The target is a BolA/IbaG family iron-sulfur metabolism protein from Gammaproteobacteria, and the sequence shown may be one domain of it: MDLAQLEAEMRSVLDAETVELQQDGNRLTVRVIAACFVGLNRVKRQQKVYAFLNDFIADGTLHAVSIKALAPEESI

The starting binder is an antibody Fv, with VH and VL each numbered sequentially from its first residue: VH: QVKLVQSGAEVKKPGASVKVSCKASGYTFTDYGLAWVRQAPGQGLEWIGEIIPLIGFINYAQKFQGRATMTADTSTSTVYMELSSLRSEDTAVYYCARYEDDGDSMGVWGQGTTVTVSS VL: DIQMTQSPSSLSASVGDRVTITCQASQDVYNNLNWYQQKPGKAPKLLIYYTSNLHSGVPSRFSGSGSGTDYTFTISSLQPEDIATYYCQQSFALPETFGGGTKVEIK

Predicted structure:
């Protein structure tokens, strides 16, 4: 899994102001700040981010994913 | 009113399995994820995993990978957690809890299910 | 796994006292830090989420602060009904992890 490529894709597709990826073995933490999350509940935000990760989950690269998806006004 | 109601207490022998249920009511079931958290007697809280029914994705703590199985039935708004190959150190109160939209925090908790593993 | 070190493990205070509990994470949790109250025989109850936000219905005498690895929970004026064990919990990385708890008693 190429983290730089994944970050660039998330940033472009989500038009995100922040994308931060931390991988620890088969565990990934995703922190994303984007306007597309305005008005979405936690599960809908997770759904948008999981769309980038499905192949890595299916092939066993990722076993656990933590998603911190924030609207711009929610970040400090 | 948001509620999580869990199945009753279980007594098991080492090597057996236990399946605990958690029935949700008072909200749209697929709008939220649920966690399982356990507490051994006199001990702190331990996260087991999370199930996200809408997505069908499950996050397990590595410690429970391969022993814990979580499932959801959207037609009954119920989640299940099955723990196999039970040992005495699995004796605990098992809680289900619903994640709130904010802070990835668990704002609604079931009443707990006591599981006792003894020979 | 992120280790959560909670201090003190127990304390005893008088009604009206200010009570402070600290929680230290083994790495930055980016304010993904929650506080729970648990009374004997009961499920935990969420008090504070994302470092400093009061959960609905929680009295204003409870507060939280912090950043990075260091977080603080405060009861501004201890009440008899606040006898409980308090837990911090990080929700940044999986597995989510809890502090060891702080048992609060009235002297």
């Amino acid at each position: 899994m190429d983290l730089a490529q994944l970050e660039a894709e998330m940033r472009s597709v989500l038009d995100a102001e922040t994308v931060e990826l931390q991988q620890d073995g088969n565990r990934l933490t995703v922190r994303v700040i984007a306007a597309c999350f305005v008005g979405l509940n936690r599960v809908k935000r997770q759904q948008k981010v999981y769309a980038f990760l499905n192949d890595f989950i299916a092939d066993g690269t990722l076993h656990a994913v933590s998603i911190k998806a924030l609207a711009p006004e929610e970040s400090i | 009113q948001v509620k999580l109601v869990q199945s009753g207490a279980e007594v098991k022998k080492p090597g057996a399995s236990v399946k605990v249920s958690c029935k949700a009511s008072g909200y749209t079931f697929t709008d939220y994820g649920l966690a399982w958290v356990r507490q051994a007697p006199g001990q702190g809280l331990e996260w087991i995993g999370e199930i996200i029914p809408l997505i069908g994705f499950i996050n397990y703590a590595q410690k429970f990978q391969g022993r814990a199985t979580m499932t959801a039935d959207t037609s009954t708004s119920t989640v299940y957690m099955e723990l196999s190959s039970l040992r005495s150190e699995d004796t605990a109160v098992y809680y289900c809890a619903r994640y709130e939209d904010d802070g990835d925090s668990m704002g609604v908790w079931g009443q707990g299910t006591t599981v006792t593993v003894s020979s | 796994d992120i280790q959560m070190t909670q201090s003190p493990s127990s304390l005893s205070a008088s009604v009206g006292d200010r009570v402070t509990i600290t929680c230290q994470a083994s790495q930055d949790v980016y304010n993904n830090l929650n506080w729970y109250q648990q009374k004997p025989g009961k499920a935990p109850k969420l008090l504070i989420y994302y470092t400093s936000n009061l959960h609905s219905g929680v009295p204003s005498r409870f507060s939280g602060s912090g950043s990075g690895t260091d977080y603080t929970f405060t009861i501004s004026s201890l009440q008899p009904e606040d006898i409980a064990t308090y837990y911090c919990q990080q929700s940044f990385a999986l597995p989510e992890t809890f502090g060891g708890g702080t048992k609060v008693e009235i002297k």

Every structure and every effect on binding described here was computed by a structure prediction model that scored the interface; nothing was measured.

The first mutant carried two changes, I to F at position 55 of VH and N to Y at position 32 of VL. For this binder, the pair was predicted to help binding, and it became the running best. VH 55 sits in CDR-H2, where I55 had rested against the target's V43, Q46, Q47 and Y50; F55 kept all of these except V43. VL 32 sits in CDR-L1, where N32 had only grazed the target's K68, while Y32 lay firmly against it. A larger aromatic side chain probably covers more of that lysine, but the two changes came together, so neither can take the credit.

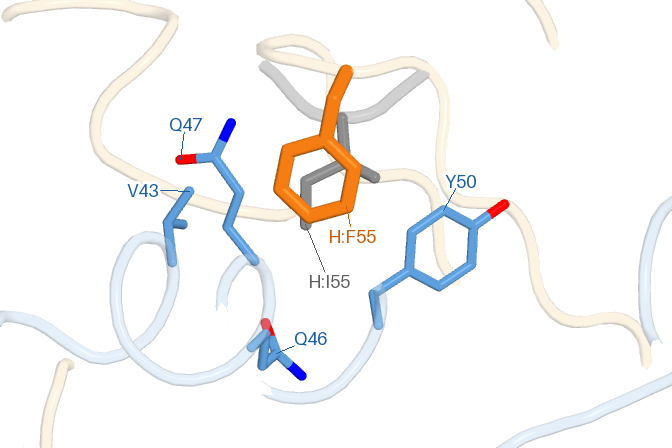
Close-up of I to F at position 55 of VH, with the old side chain in gray, the new one in orange and the target's V43, Q46, Q47 and Y50 in blue. Only one of the repeated predictions is pictured each time, with dashes for its possible hydrogen bonds; the text follows the consensus of the predictions, so the two can differ.

The next mutant changed F to W at position 92 of VL. Against the target, the predicted effect was favorable, and W92 joined the running best. This CDR-L3 residue had already touched the target's T29 and K68, with its backbone hydrogen-bonded to S66. W92 kept those contacts, reached Q22 and R31 as well, and added a hydrogen bond to Q22 and a backbone one to K68. Tryptophan is larger than phenylalanine and can also hydrogen-bond, which likely suits this mixed polar and basic surface. As a single change, it owns the gain.

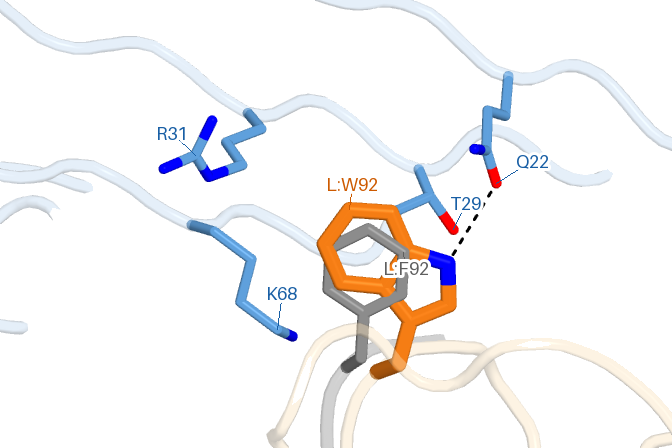
Close-up of F to W at position 92 of VL, with the target's Q22, T29, R31 and K68.

Then came G to L at position 33 of VH, in CDR-H1, together with Y to G at position 32 of VL. The predicted affinity showed a large loss, and the running best stayed as it was. L33 did gain contact with the target's R42 and V43, which G33 had only brushed. On the other side, G32 has no side chain to cover K68, and that contact vanished. The salt bridge from VH E50 to R42 and the hydrogen bond from VL Y30 to Q22 went too. Losing the aromatic ring may have hurt, but the pair cannot be separated.

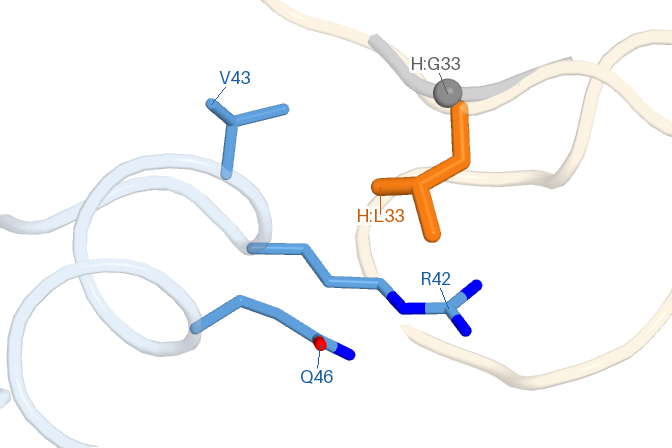
Close-up of G to L at position 33 of VH, with the target's R42, V43 and Q46.

A single change followed in CDR-H2: F to V at position 57 of VH. The model computed essentially unaltered binding to the target, so the change was not carried forward. F57 had packed against the target's Y50 and V65; V57 held on to Y50 only. Valine is smaller but still hydrophobic, which may be enough here.

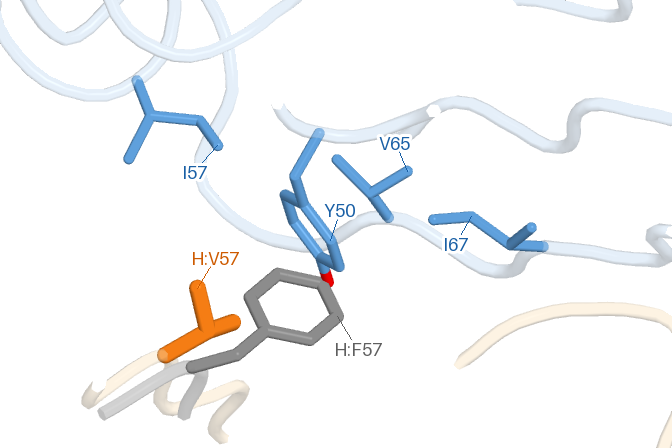
Close-up of F to V at position 57 of VH, with the target's Y50, I57, V65 and I67.

Another double mutant combined D to E at position 101 of VH, in CDR-H3, with L to W at position 94 of VL, in CDR-L3. For this binder, the pair was predicted to hinder binding badly, and it was dropped. D101 had touched the target's N41 and hydrogen-bonded to the backbone of R42. L94 had packed against A64, V65 and S66, with a backbone hydrogen bond to R27. The model could not place either new side chain with confidence. E101 keeps the charge but is longer, and W94 is much bulkier than leucine, so poor fit is a plausible cause at either site.

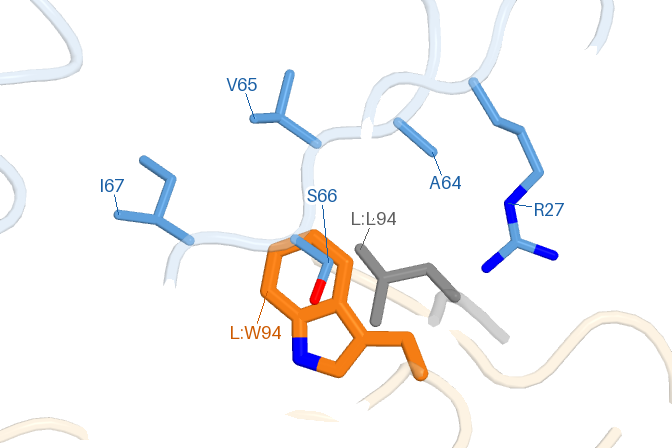
Close-up of L to W at position 94 of VL, with the target's R27, A64, V65, S66 and I67.

Next, F went back to I at position 55 of VH, with everything else in the running best left alone. Against the target, the change had no real predicted effect, and F55 was retained. I55 still met the target's Q47 and Y50 but let go of Q46. Either hydrophobic side chain seems to serve here. That also leaves open how much F55 had contributed when it arrived alongside Y32 of VL.

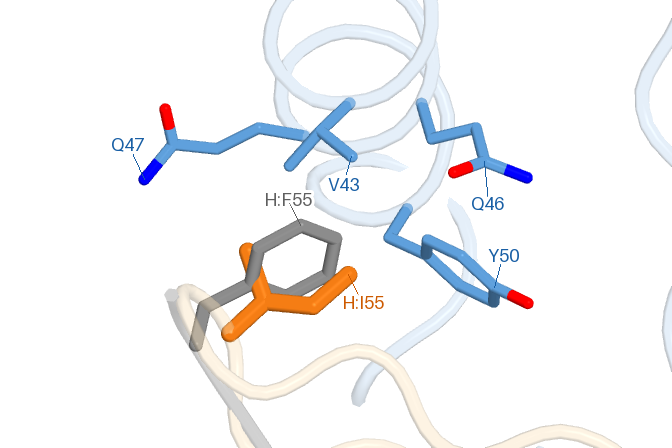
Close-up of F to I at position 55 of VH, with the target's V43, Q46, Q47 and Y50.

Two more CDR-H2 changes were then made together, L to H at position 54 and N to W at position 59 of VH. The predicted affinity was at parity, and the running best was unchanged. H54 kept the target's V43 but lost K44. W59 spread over Y50, I57, H63, A64 and V65, and preserved the hydrogen bond that N59 had made to the backbone of V65. Extra contact at 59 brought no net gain, perhaps because contacts were lost elsewhere, including those of VH I52 with V43 and VL L94 with V65.

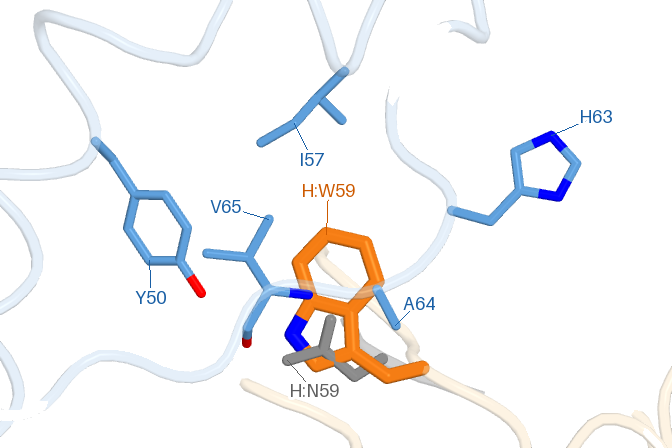
Close-up of N to W at position 59 of VH, with the target's Y50, I57, H63, A64 and V65.

The following mutant paired E to K at position 50 of VH, in CDR-H2, with L to E at position 94 of VL. The computed result was much weaker binding to the target, and neither change was kept. E50 had formed a salt bridge with the target's R42; K50 carries the same charge as that arginine, so the attraction was lost. E94 kept its backbone hydrogen bond to R27 but no longer packed against A64, V65 and S66. Both losses are plausible contributors, and the mutant does not say which mattered more.

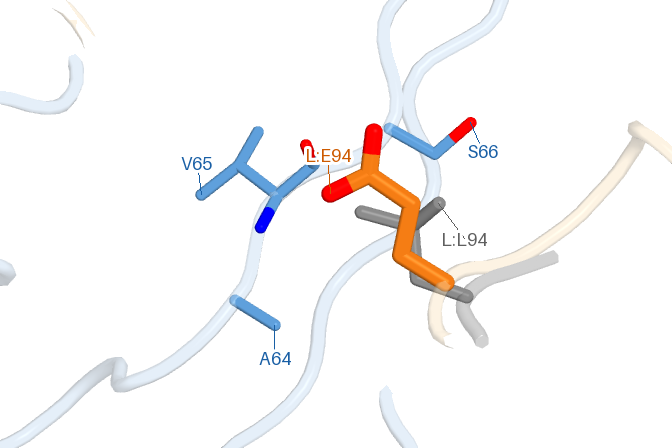
Close-up of L to E at position 94 of VL, with the target's A64, V65 and S66.

Position 94 of VL changed again, this time from L to K, along with I to T at position 52 of VH. For this binder, the combination was predicted to help binding, and it became the new running best. T52, in CDR-H2, still packed against the target's V43. K94 kept only S66 from the old packing and sat near R42 and K68, which share its positive charge. The salt bridge from VH E50 to R42 also disappeared. The contacts do not explain this gain, and the two changes were never tried apart.

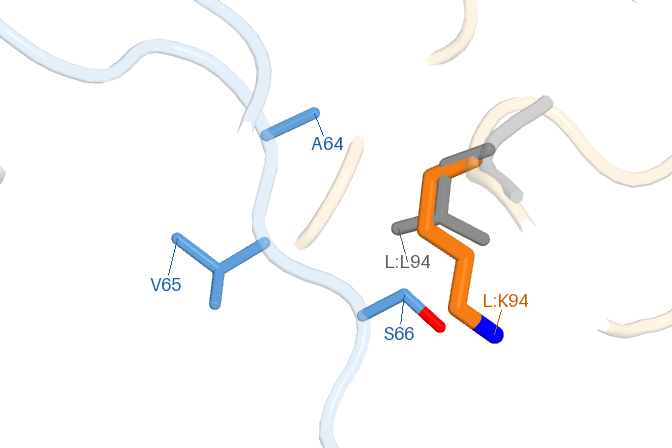
Close-up of L to K at position 94 of VL, with the target's A64, V65 and S66.

Two tryptophans came next, Y to W at position 99 of VH, in CDR-H3, and K to W at position 94 of VL. Against the target, the pair was predicted to be strongly unfavorable, and it was rejected. W99 touched the target's R42, as Y99 had, and also Q46. W94 packed against R27 and A64, while its backbone hydrogen-bonded to S66. Yet VL W92 and Y30 both lost their hydrogen bonds to Q22, so the bulky additions may have disturbed their neighbors.

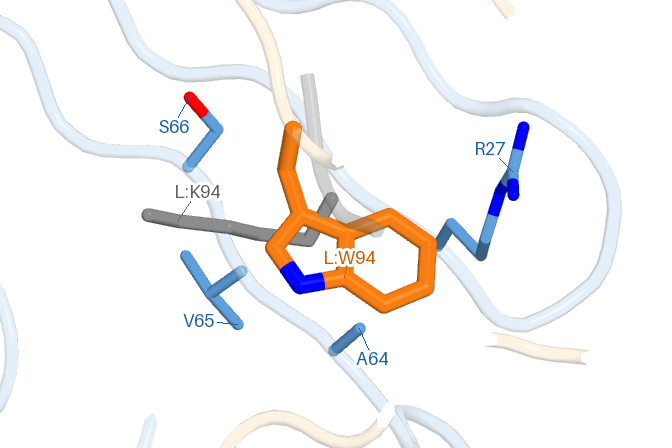
Close-up of K to W at position 94 of VL, with the target's R27, A64, V65 and S66.

Position 99 of VH was then changed on its own, from Y to V. The predicted affinity was at parity, and Y99 stayed. V99 kept contact with the target's R42, and the salt bridge from VH E50 to R42 returned, while VH D101 gave up its hydrogen bond to the R42 backbone. An aromatic ring does not appear to be essential here.

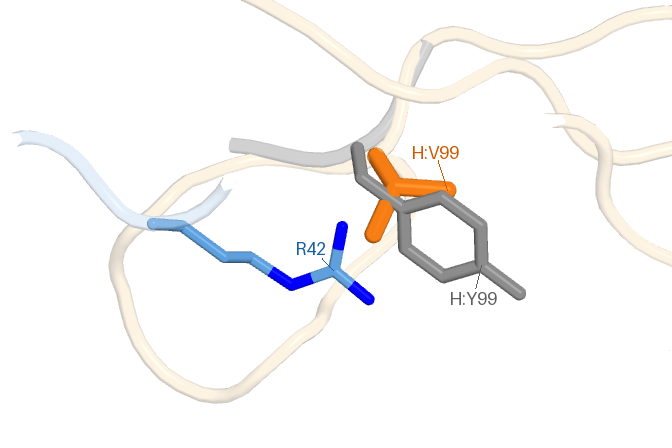
Close-up of Y to V at position 99 of VH, with the target's R42.

A further mutant joined T to L at position 30 of VH, in CDR-H1, with Y to W at position 32 of VL. Binding to the target was computed to be practically unaltered, and the running best stood. Both T30 and L30 merely skimmed the target's V43. W32 still covered K68 and added L70, but VH D104 no longer packed against K68. One aromatic side chain seems able to replace another at VL 32.

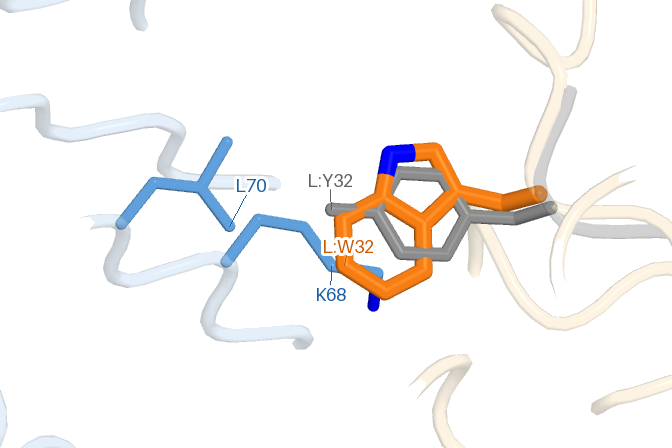
Close-up of Y to W at position 32 of VL, with the target's K68 and L70.

Y to W at position 99 of VH was then tried alone. For this binder, it was predicted to hinder binding, and it was discarded. W99 retained the target's R42 and added V43, so the listed contacts do not account for the loss. Excess bulk is a possible reason, since the smaller V99 had been tolerated. The result also suggests that W99 contributed to the poor showing of the earlier double tryptophan mutant.

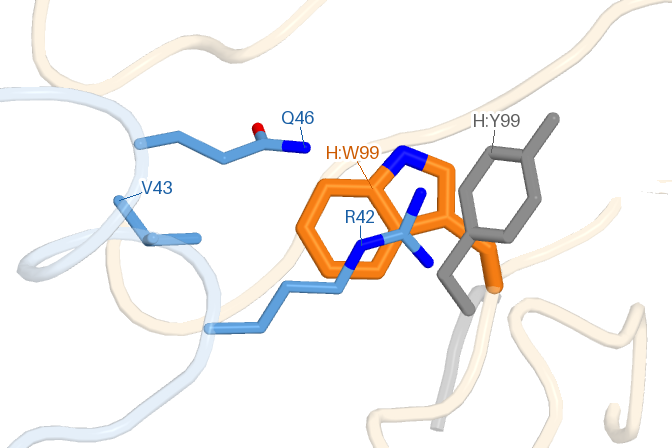
Close-up of Y to W at position 99 of VH, with the target's R42, V43 and Q46.

The next pair was D to L at position 31 of VH, in CDR-H1, and F to N at position 55 of VH. Against the target, the predicted effect was heavily unfavorable, and the running best held. L31 made a backbone hydrogen bond to the target's N41, which D31 had only approached. F55 had packed against V43, Q46, Q47 and Y50; N55 kept Y50 alone. A small polar side chain probably covers this surface poorly, though L31 may share the blame.

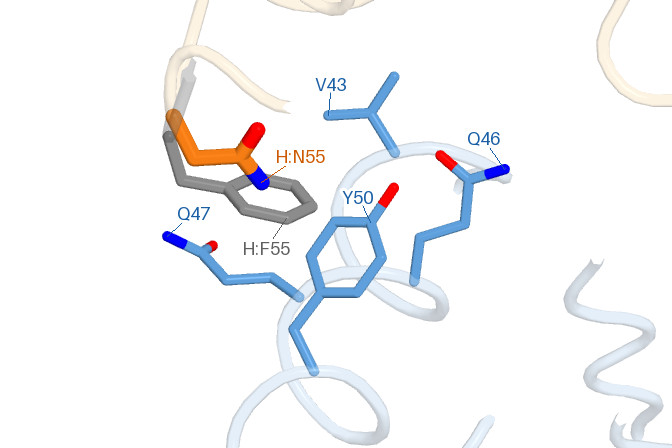
Close-up of F to N at position 55 of VH, with the target's V43, Q46, Q47 and Y50.

Y to F at position 32 of VH, in CDR-H1, was combined with W to S at position 92 of VL. The predicted affinity fell sharply, and neither change was adopted. F32 grazed the target's V43 just as Y32 had. S92 gave up the hydrogen bond to Q22 and the packing on Q22, T29, R31 and K68, leaving only faint contact with S66 and K68. Serine is far too small to cover what tryptophan did, which is the likelier cause, though the pair was not split.

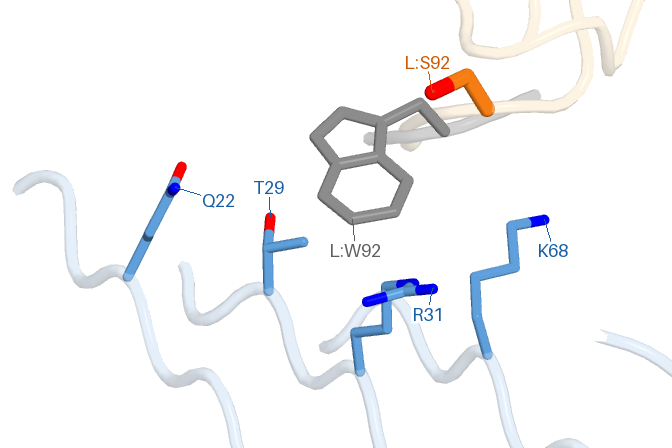
Close-up of W to S at position 92 of VL, with the target's Q22, T29, R31 and K68.

Position 32 of VL was next changed alone, from Y to K. The model computed far weaker binding to the target, and Y32 remained. K32 made no lasting contact with the target, probably because its positive charge is repelled by K68. The hydrogen bonds from VL Y30 and W92 to Q22 were lost as well, even as the salt bridge from VH E50 to R42 returned.

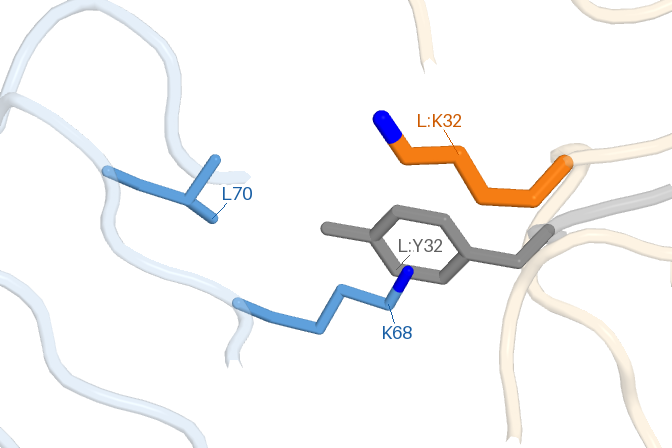
Close-up of Y to K at position 32 of VL, with the target's K68 and L70.

Another mutant put charges side by side in CDR-H2, with L to E at position 54 and F to K at position 55 of VH. For this binder, the pair was predicted to hinder binding, and it was not kept. L54 had packed against the target's V43 and K44, and F55 against V43, Q46, Q47 and Y50. Neither replacement held any steady contact. Charged side chains are poor substitutes for hydrophobic ones against V43 and Y50, which probably explains the loss, though not how it divides between the two.

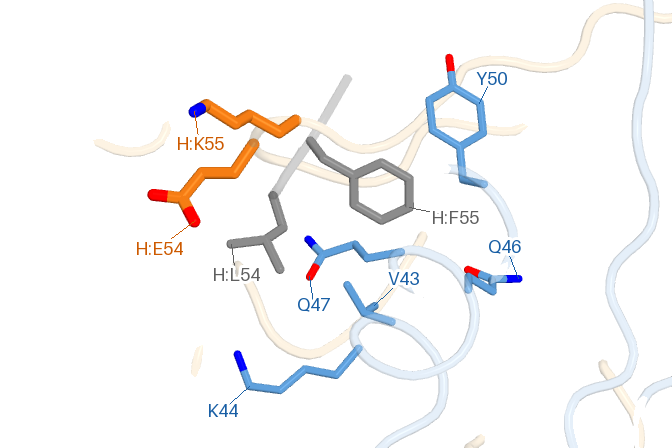
Close-up of L to E at position 54 and F to K at position 55 of VH, with the target's V43, K44, Q46, Q47 and Y50.

That was the last trial. The overall best was the mutant that brought in T52 of VH and K94 of VL, on top of F55 of VH and Y32 and W92 of VL. It was predicted to bind far better than the starting antibody. Its sequence is: VH: QVKLVQSGAEVKKPGASVKVSCKASGYTFTDYGLAWVRQAPGQGLEWIGEITPLFGFINYAQKFQGRATMTADTSTSTVYMELSSLRSEDTAVYYCARYEDDGDSMGVWGQGTTVTVSS VL: DIQMTQSPSSLSASVGDRVTITCQASQDVYNYLNWYQQKPGKAPKLLIYYTSNLHSGVPSRFSGSGSGTDYTFTISSLQPEDIATYYCQQSWAKPETFGGGTKVEIK

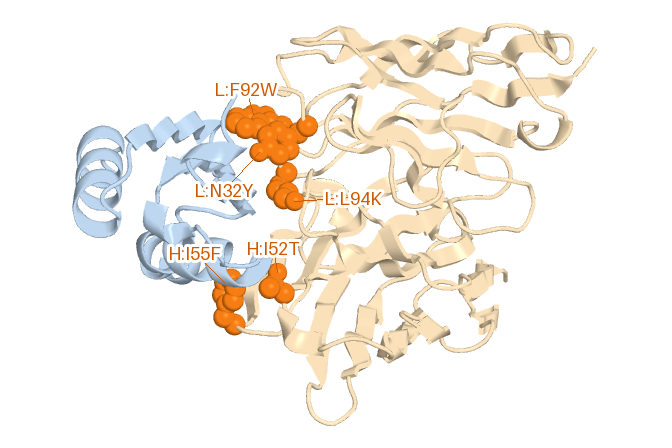
The whole final complex, with the target in pale blue, the binder in pale orange and the side chains that differ from the start shown as orange spheres.

What does this target want from a binder? The predictions favor a hydrophobic CDR-H2 against the target's V43, Q46, Q47 and Y50. At VH 55, F and I scored alike, while N and K appeared only in losing pairs. VH 57 accepted V in place of F. VH 54 accepted H alongside W59, but E54 came with a loss.

On the light chain, the predictions favor W at VL 92, which covers Q22, T29, R31 and K68, and an aromatic residue at VL 32 over K68. Y and W both served at 32, K was clearly poor, and G fell in a losing pair. VL 94 is less certain: K arrived with a gain and W and E with large losses, but always beside another change, and the contacts do not say why K should suit a basic neighborhood.

In CDR-H3, VH 99 tolerated Y or V but not W, so more contact is not always better. The target's R42 and K68 make acidic partners sensible, and VH D104 bridges both in the final model, though it was never changed. The salt bridge from VH E50 to R42 is a weaker guide, since it was absent from the best design and present in several losing ones. The changes to avoid are small or charged replacements at the packed positions, and bulk added simply to gain contact.